# A nanobody against a bacterial MmcQ/YjbR family DNA-binding protein

The nanobody covers a surface of this MmcQ/YjbR family protein made of several strands, their connecting loops and a neighboring helix. Aromatic and other nonpolar side chains lie there among lysines and arginines.

Target sequence: MTPAAFRKLALSHHETEERQHMNHPDFRVAGKIFATLGYPDKTRGMVKLSPEDQHYFSKDYPDIFIPVKGAWGRRGATSVQLKAAKKEVLAKAIAAAWRNVAPRRLVQPKNST

Starting nanobody: QVQLQESGGGLVQPGGSLRLSCAASGFTLDTYTMGWFRQAPGKEREFVAASDSEGEYANYADSVKGRFTISTDNAKNTVYLQMNSLNSGDTAVYYCAASDQFFFFMIHESDYDYWGQGTQVTVSS

A model of the two together, with the target as the first chain:
């Protein structure tokens, strides 16, 4: 997948906004970041997963989803190798990140994956 | 109840060094992102440096890279800015900032929810 495809998937979620500084987009729901692009370079994105979801994504797809180092990784921050990620898997990871960060008013049981 | 208190500002000669401190209360540093910003007279407040609590991810403005170092002391709940090789362009009010969000490029002031009062750094020419 490309950075543009990642961006499109992230922006498809309810109340999602994009900010950008120095060509490093971030995607926010209710002011809270759930995904980013461009760190450490344009080949990578990041998704803020729950620790539980991070475990499953990094176990099932260890060449795509890699926990970041340190306290942020232990709290669910997960690096995404964009070229290795297929649309279906990336869409699931982004949706899980959005659900993890979104206010409860936006998360409906029937919309859970 | 979150409070940030800067200290260590002052007058310094060109080429000199200062260490700024920012004591945090009302939270522990563990998952917070800590940052330093500065504002020169008549200019916008600009990003200087940011770090996670463990020093795994530090980011610097290009104008200070290689001269300034952000660090933390989790036991003292304090973040530091070591400023070396100071020049007149570094004259500003320096602000400590904190956010409970974390990502690699927390370089915009709107990313931070908590701010100190600022400490003046003056580099005499």

All structures and binding outcomes here are computed, not measured. Residues are numbered sequentially along each chain, without an antibody numbering scheme. Every swap is in the nanobody, and each trial is compared with the current lead, the best design so far.

## The aromatic patch around target Trp72

Trial 1 combines Glu54Ser in CDR2 with Phe102Leu and Phe105Ile in CDR3. Glu54 forms a salt bridge with target Arg74, while the phenylalanines touch target residues including Trp72 and Tyr39, respectively. The variant is predicted to bind worse. Its pose is uncertain, but losing a charge and two rings may remove too much support.

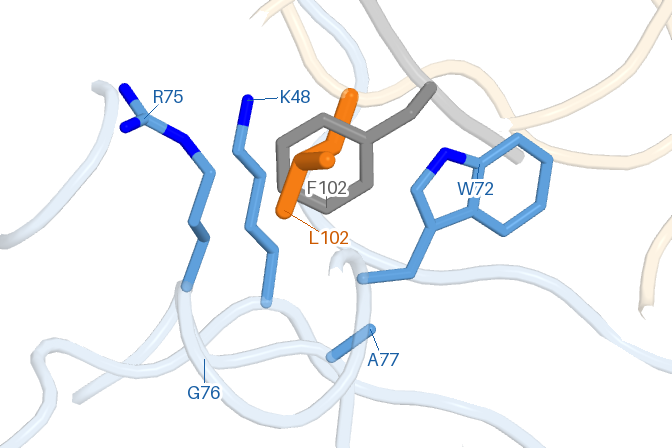
Phe102Leu beside target Lys48, Trp72 and Arg75, with the old side chain gray, the new one orange and target residues blue. These views use one predicted model apiece and draw its polar contacts as dashes; only those that persist from model to model count as bonds in the text.

Trial 2 makes Asp52Tyr, Ser53Arg, Tyr57Ile and Ser110Asn. Asp52 and Tyr57 both lie against target Trp72, and Tyr57 also reaches target Tyr39, Val68 and Lys69; the serines contribute little contact. Predicted binding is far worse, with no reliable pose. Isoleucine may be a poor substitute for a broad ring bridging several residues.

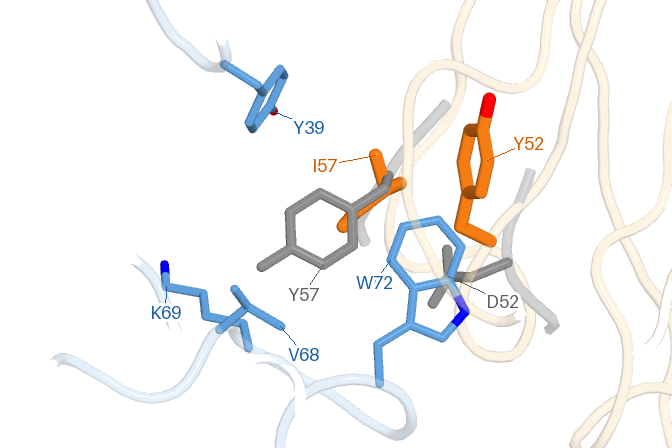
Tyr57Ile and Asp52Tyr, overlaid on the earlier pose, near target Tyr39, Val68, Lys69 and Trp72.

Trial 3 reworks CDR3 with Phe102Met, Phe103Tyr, Phe104Pro and Ile107Asp. The three rings cover the target from Ile33 and Thr36 to Tyr39, Trp72 and Arg75, while Ile107 touches target His21 and Met22. This set is predicted to improve binding and becomes the current lead. Met102 and Pro104 retain contact with target Trp72, Tyr103 reaches target Tyr39, and Asp107 hydrogen-bonds to target His21. The backbone of nanobody Tyr32 also bonds to target Trp72. Smaller side chains and a stiffer loop may seat better, though no swap is isolated.

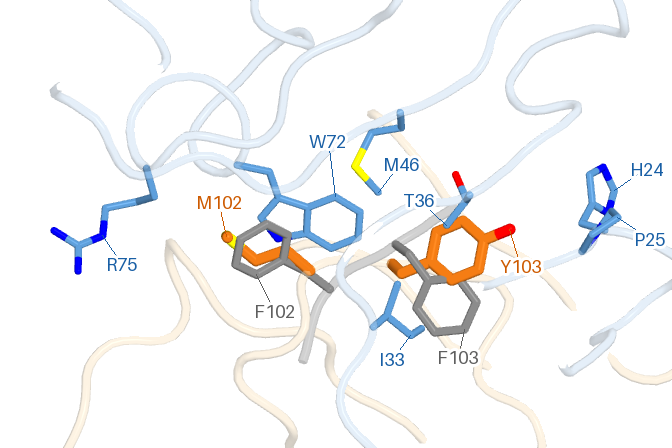
Phe103Tyr and Phe102Met near target Ile33, Thr36, Trp72 and Arg75.

Trial 4 introduces Thr33Tyr, Asp52Ile, Glu54Thr and Tyr57Ala. Thr33 grazes target Trp72, Asp52 and Tyr57 rest on it, and Glu54 pairs with target Arg74. The combination is computed to be strongly unfavorable. No dependable pose emerges, plausibly because CDR2 loses two acids and a ring beside a basic, aromatic surface.

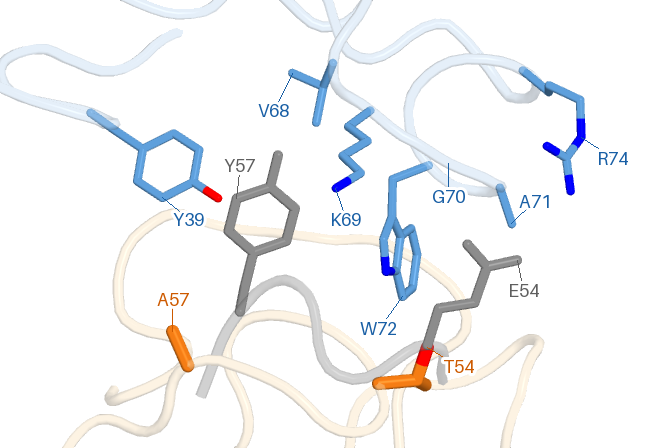
Glu54Thr and Tyr57Ala near target Tyr39, Lys69, Trp72 and Arg74.

Trial 5 pairs Glu54Met with Met102Tyr. Besides its salt bridge, Glu54 bonds to the backbone of target Ala71; Met102 lies against target Trp72 and Arg75. The pair is predicted to destabilize the complex greatly, leaving its geometry unresolved. Methionine cannot reproduce those polar bonds, and tyrosine may crowd the reshaped CDR3.

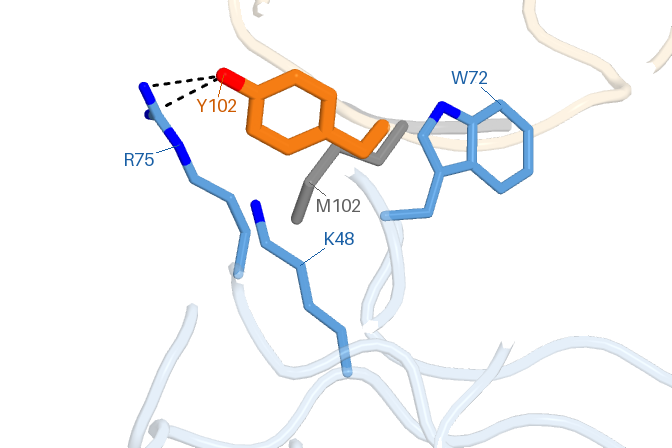
Met102Tyr beside target Lys48, Trp72 and Arg75.

Trial 6 tests Tyr57Met and Phe105Ser. Both original rings touch target Tyr39, and Phe105 also covers target Met22 and His24. The swaps are predicted to impair binding. The pose is doubtful, but less aromatic packing is a reasonable explanation.

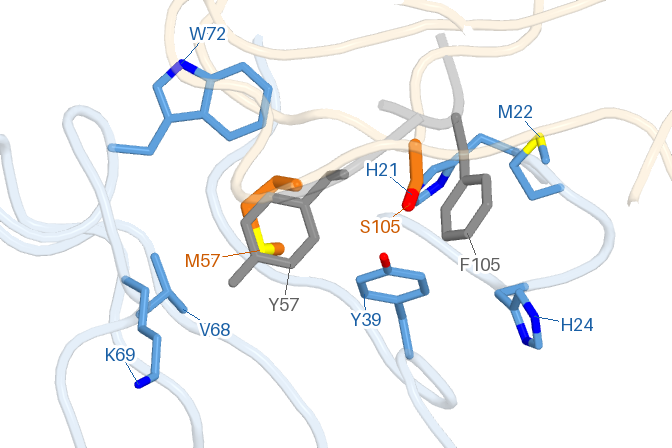
Tyr57Met and Phe105Ser near target His24, Tyr39 and Trp72.

Trial 7 makes Thr31Leu, Met102Ala and Pro104Leu. Thr31, in CDR1, touches target Arg75, while Met102 and Pro104 meet target Trp72. The result is computed to be unfavorable. Ala102 and Leu104 keep the same partners and Leu31 bonds to target Arg75 through its backbone, but nanobody Tyr32 loses its hydrogen bond. The same partners need not mean an equally snug fit.

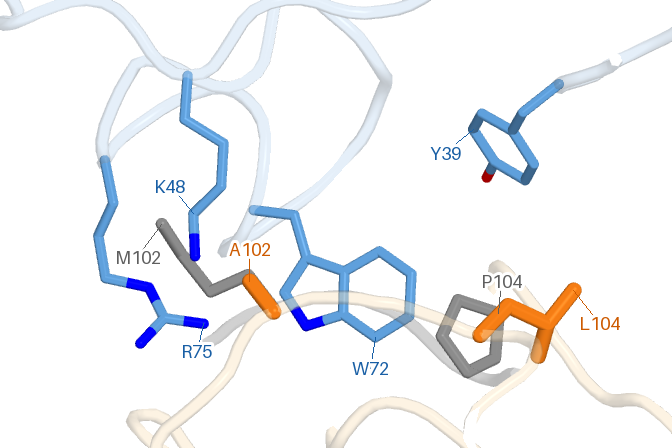
Met102Ala and Pro104Leu near target Tyr39, Trp72 and Arg75.

## The strands and their charged borders

Trial 8 combines Glu54Asp, Tyr103Trp, Phe105Leu and His108Ala. Glu54 pairs with target Arg74, Tyr103 covers target Ile33, Thr36 and Tyr39, Phe105 meets target His24, and His108 skims target Arg19 and His21. The design is predicted to bind worse. Asp54 keeps its bonds and Trp103 spreads across more of the strands, yet nanobody Tyr32, Asp107 and Asp111 each lose a polar interaction. The larger ring may displace its neighbors.

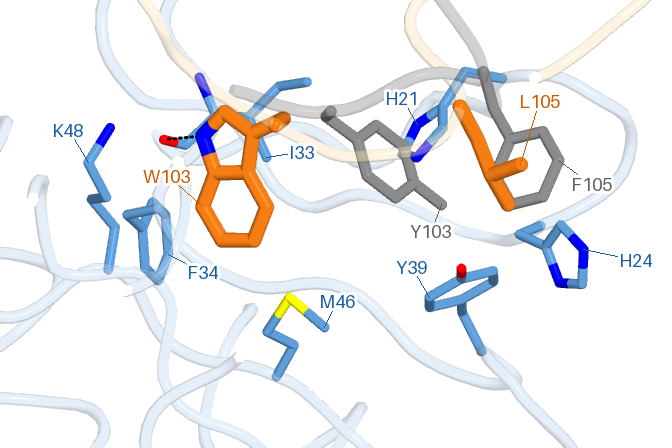
Tyr103Trp and Phe105Leu near target His24, Ile33, Tyr39 and Met46.

Trial 9 introduces Asp52Glu, Asn59Gln, Ser110Ala and Asp111Met. Asp52 touches target Trp72, Asn59 touches target Met22, and Ser110 grazes target Arg19. Asp111 forms salt bridges with target Arg19 and Arg28. Predicted binding is severely impaired, and placement is uncertain. Removing the acid between two arginines is a likely contributor.

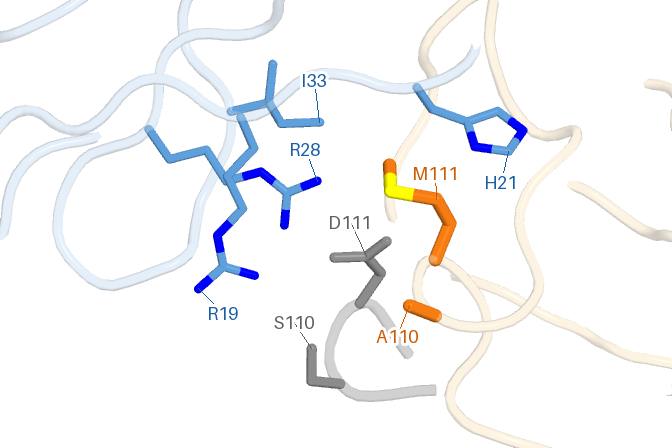
Asp111Met and Ser110Ala near target Arg19, His21 and Arg28.

Trial 10 pairs Asp30Arg, at a position just brushing target Ala71 and Trp72, with Glu54Asp, at the salt bridge to target Arg74. The pair is predicted to destabilize the complex. Asp54 preserves the bridge, but Tyr32 of the nanobody loses its hydrogen bond. Arg30 makes little contact and may be repelled by the basic helix.

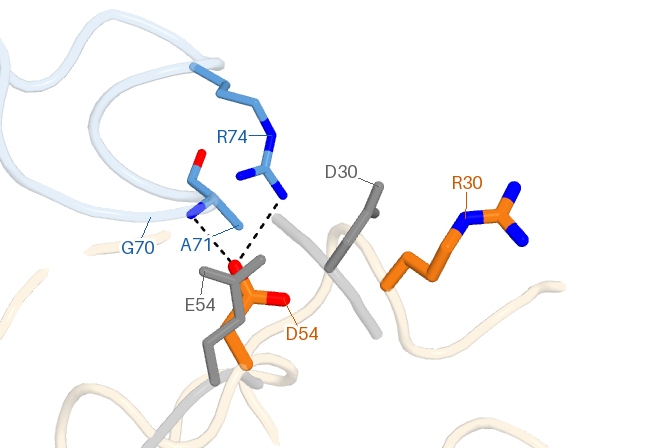
Glu54Asp and Asp30Arg near target Gly70, Ala71 and Arg74.

Trial 11 makes Asp107Glu and Asp111Ser. Both aspartates hydrogen-bond to target His21, and Asp111 also pairs with target Arg19 and Arg28. The change is computed to be unfavorable. Glu107 loses its hydrogen bond, while Ser111 keeps one but forms no salt bridges, suggesting that polarity alone cannot replace charge here.

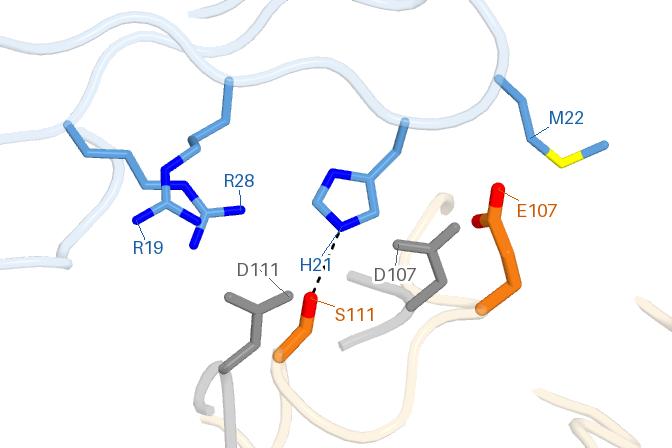
Asp111Ser and Asp107Glu near target Arg19, His21, Met22 and Arg28.

Trial 12 tests Glu54Asp and Glu56Ile, whose glutamates pair with target Arg74 and Lys69, respectively. Predicted binding is essentially unchanged, and the current lead stays. Both salt bridges disappear, but Asp54 still bonds to the backbone of target Ala71, and Ile56 and Tyr57 lie against target Lys69. Packing along the lysine's hydrocarbon stem may compensate.

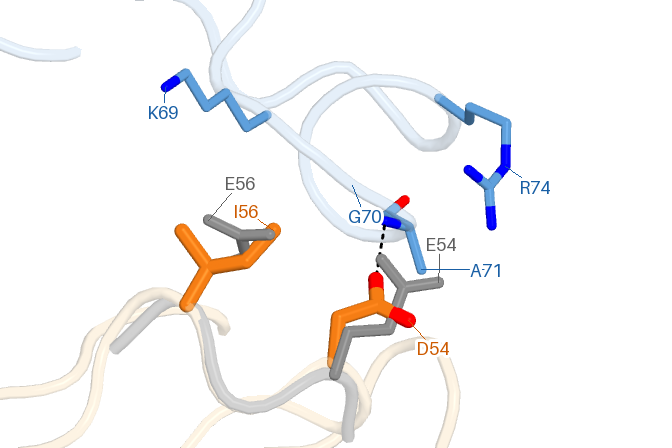
Glu54Asp and Glu56Ile near target Lys69, Ala71 and Arg74.

## The loops around target Ile33 and Lys69

Trial 13 combines Asn59Leu, Gln101Arg, Phe105Leu and Ser110Tyr. Asn59 and Phe105 touch target Met22, Ser110 skims target Arg19, and Gln101 lies against target Lys32 while bonding to the backbone of target Ile33. The variant is predicted to bind much worse and has no trustworthy pose. Placing arginine beside a lysine may add repulsion.

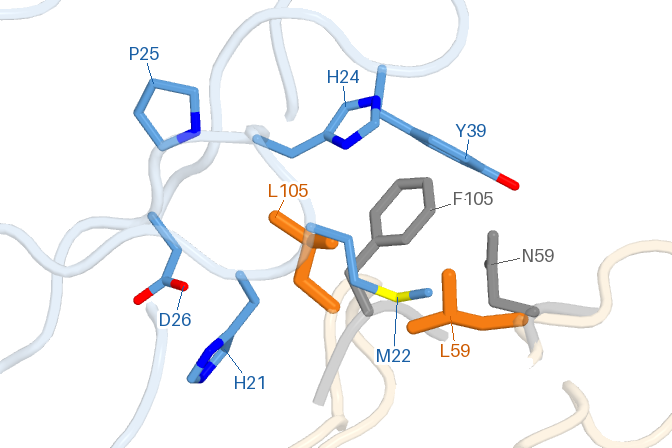
Phe105Leu and Asn59Leu, overlaid on the earlier pose, near target Met22, His24 and Tyr39.

Trial 14 makes Thr31Asp, Gln101Asn and Met106Leu. Thr31 touches target Arg75, Gln101 bonds to the backbone of target Ile33, and Met106 grazes target His21. Together they are predicted to stabilize the complex, and all three carry forward. Asp31 forms a salt bridge with target Arg75, Asn101 bonds to the backbones of target Gly31 and Ile33, and Leu106 remains peripheral. Charge pairing and a better-placed amide could both help.

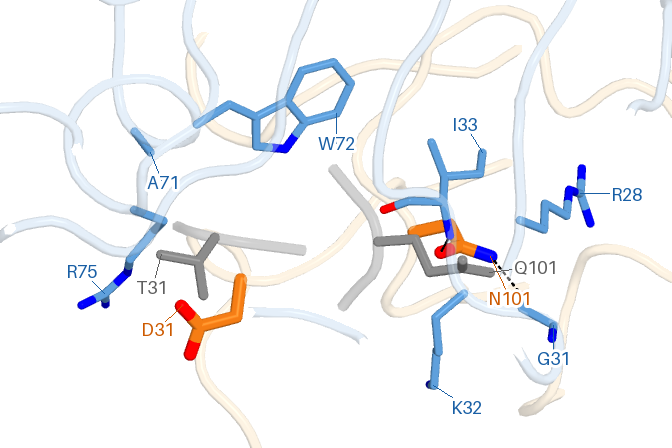
Gln101Asn and Thr31Asp near target Gly31, Ile33 and Arg75.

Trial 15 introduces Asp30Ser, Pro104Gly and Phe105Tyr. Asp30 now pairs with target Arg75, Pro104 rests on target Tyr39 and Trp72, and Phe105 covers target His24 and Tyr39. The set is predicted to impair binding. Tyr105 keeps those contacts, but Ser30 loses the salt bridge and Gly104 scarcely reaches either ring. Glycine may also loosen the loop.

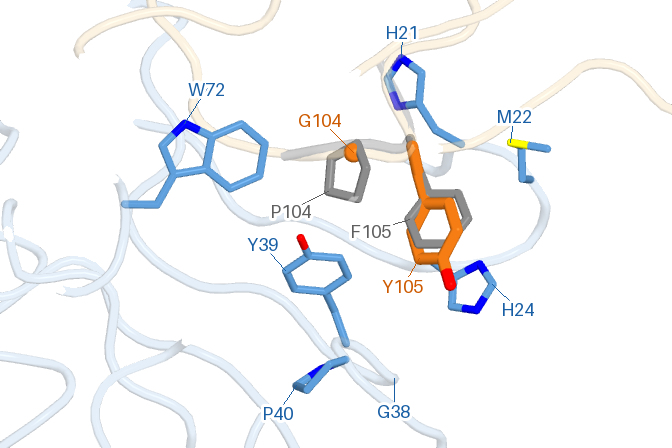
Phe105Tyr and Pro104Gly near target His24, Tyr39 and Trp72.

Trial 16 pairs Glu56Ile with Ala58Thr. Glu56 lies against target Lys69, while Ala58 has no lasting target contact. The pair is computed to be favorable and becomes the current lead. Ile56 stays against the lysine, Thr58 remains off the interface, and nanobody Tyr103 gains packing on target His24. The local contacts do not clearly explain the gain.

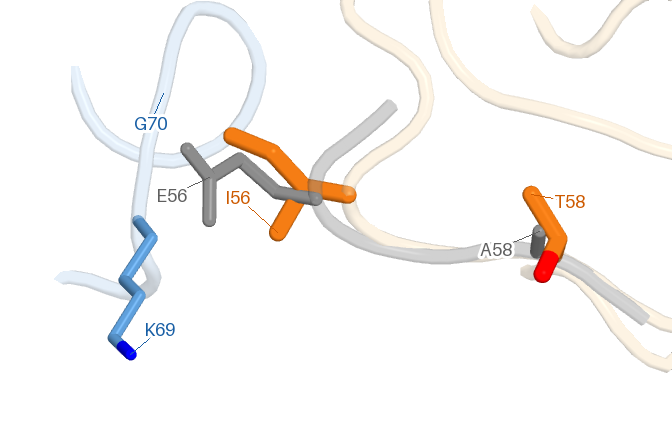
Glu56Ile and Ala58Thr near target Lys69 and Gly70.

Trial 17 tests Asn101Gln and Phe105Gln. Asn101 bonds to the backbones of target Gly31 and Ile33, and Phe105 covers target His24 and Tyr39. The variant is predicted to bind worse. Gln105 keeps its partners, but Gln101 loses the bond to target Gly31, and nanobody Tyr103 loses target His24 and Asp26. The shorter amide and the ring may position CDR3 better.

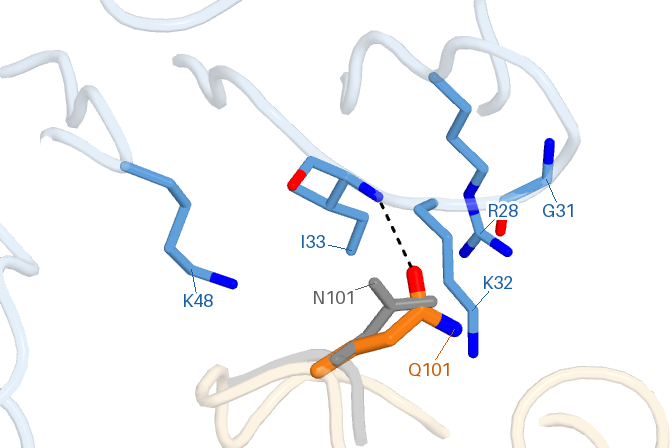
Asn101Gln near target Gly31, Lys32 and Ile33.

## The interface as a whole

The best design comes from trial 16 and carries the swaps of trials 3, 14 and 16. It is predicted to bind far better than the starting nanobody, with a confidently modelled interface.

Final nanobody: QVQLQESGGGLVQPGGSLRLSCAASGFTLDDYTMGWFRQAPGKEREFVAASDSEGIYTNYADSVKGRFTISTDNAKNTVYLQMNSLNSGDTAVYYCAASDNMYPFLDHESDYDYWGQGTQVTVSS

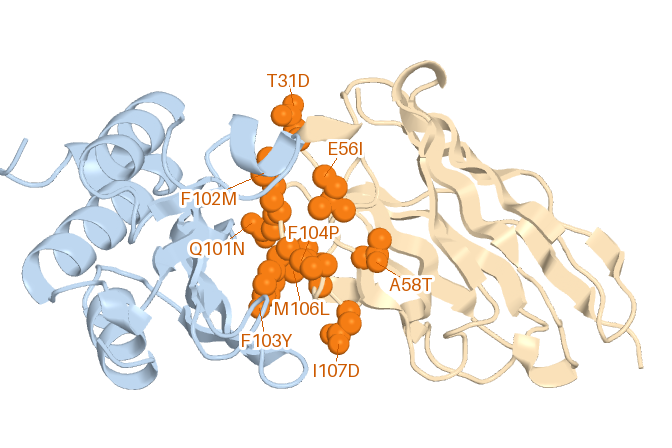
The final complex, with the target pale blue, the nanobody pale orange and side chains that differ from the start as orange spheres.

The predictions favor a nonpolar center covering target Tyr39 and Trp72: an aromatic Tyr57, a flexible Met102, a compact Pro104 and an aromatic Phe105, with Asp52 also against the tryptophan. On the adjoining strands, Tyr103 supplies a ring, and the short amide of Asn101 meets exposed target backbone.

Around that center, they favor acids facing the target's positive charges: nanobody Asp31 with Arg75, Glu54 with Arg74, Asp100 with Lys32 and Asp111 with Arg28. Target Lys69 also accepts a nonpolar neighbor, Ile56.

The predictions disfavor designs that replace nanobody Asp52, Tyr57 or Phe105, neutralize position 54 or 111, or add arginine near the basic borders. Because these swaps always come in combinations, each individual preference remains an inference.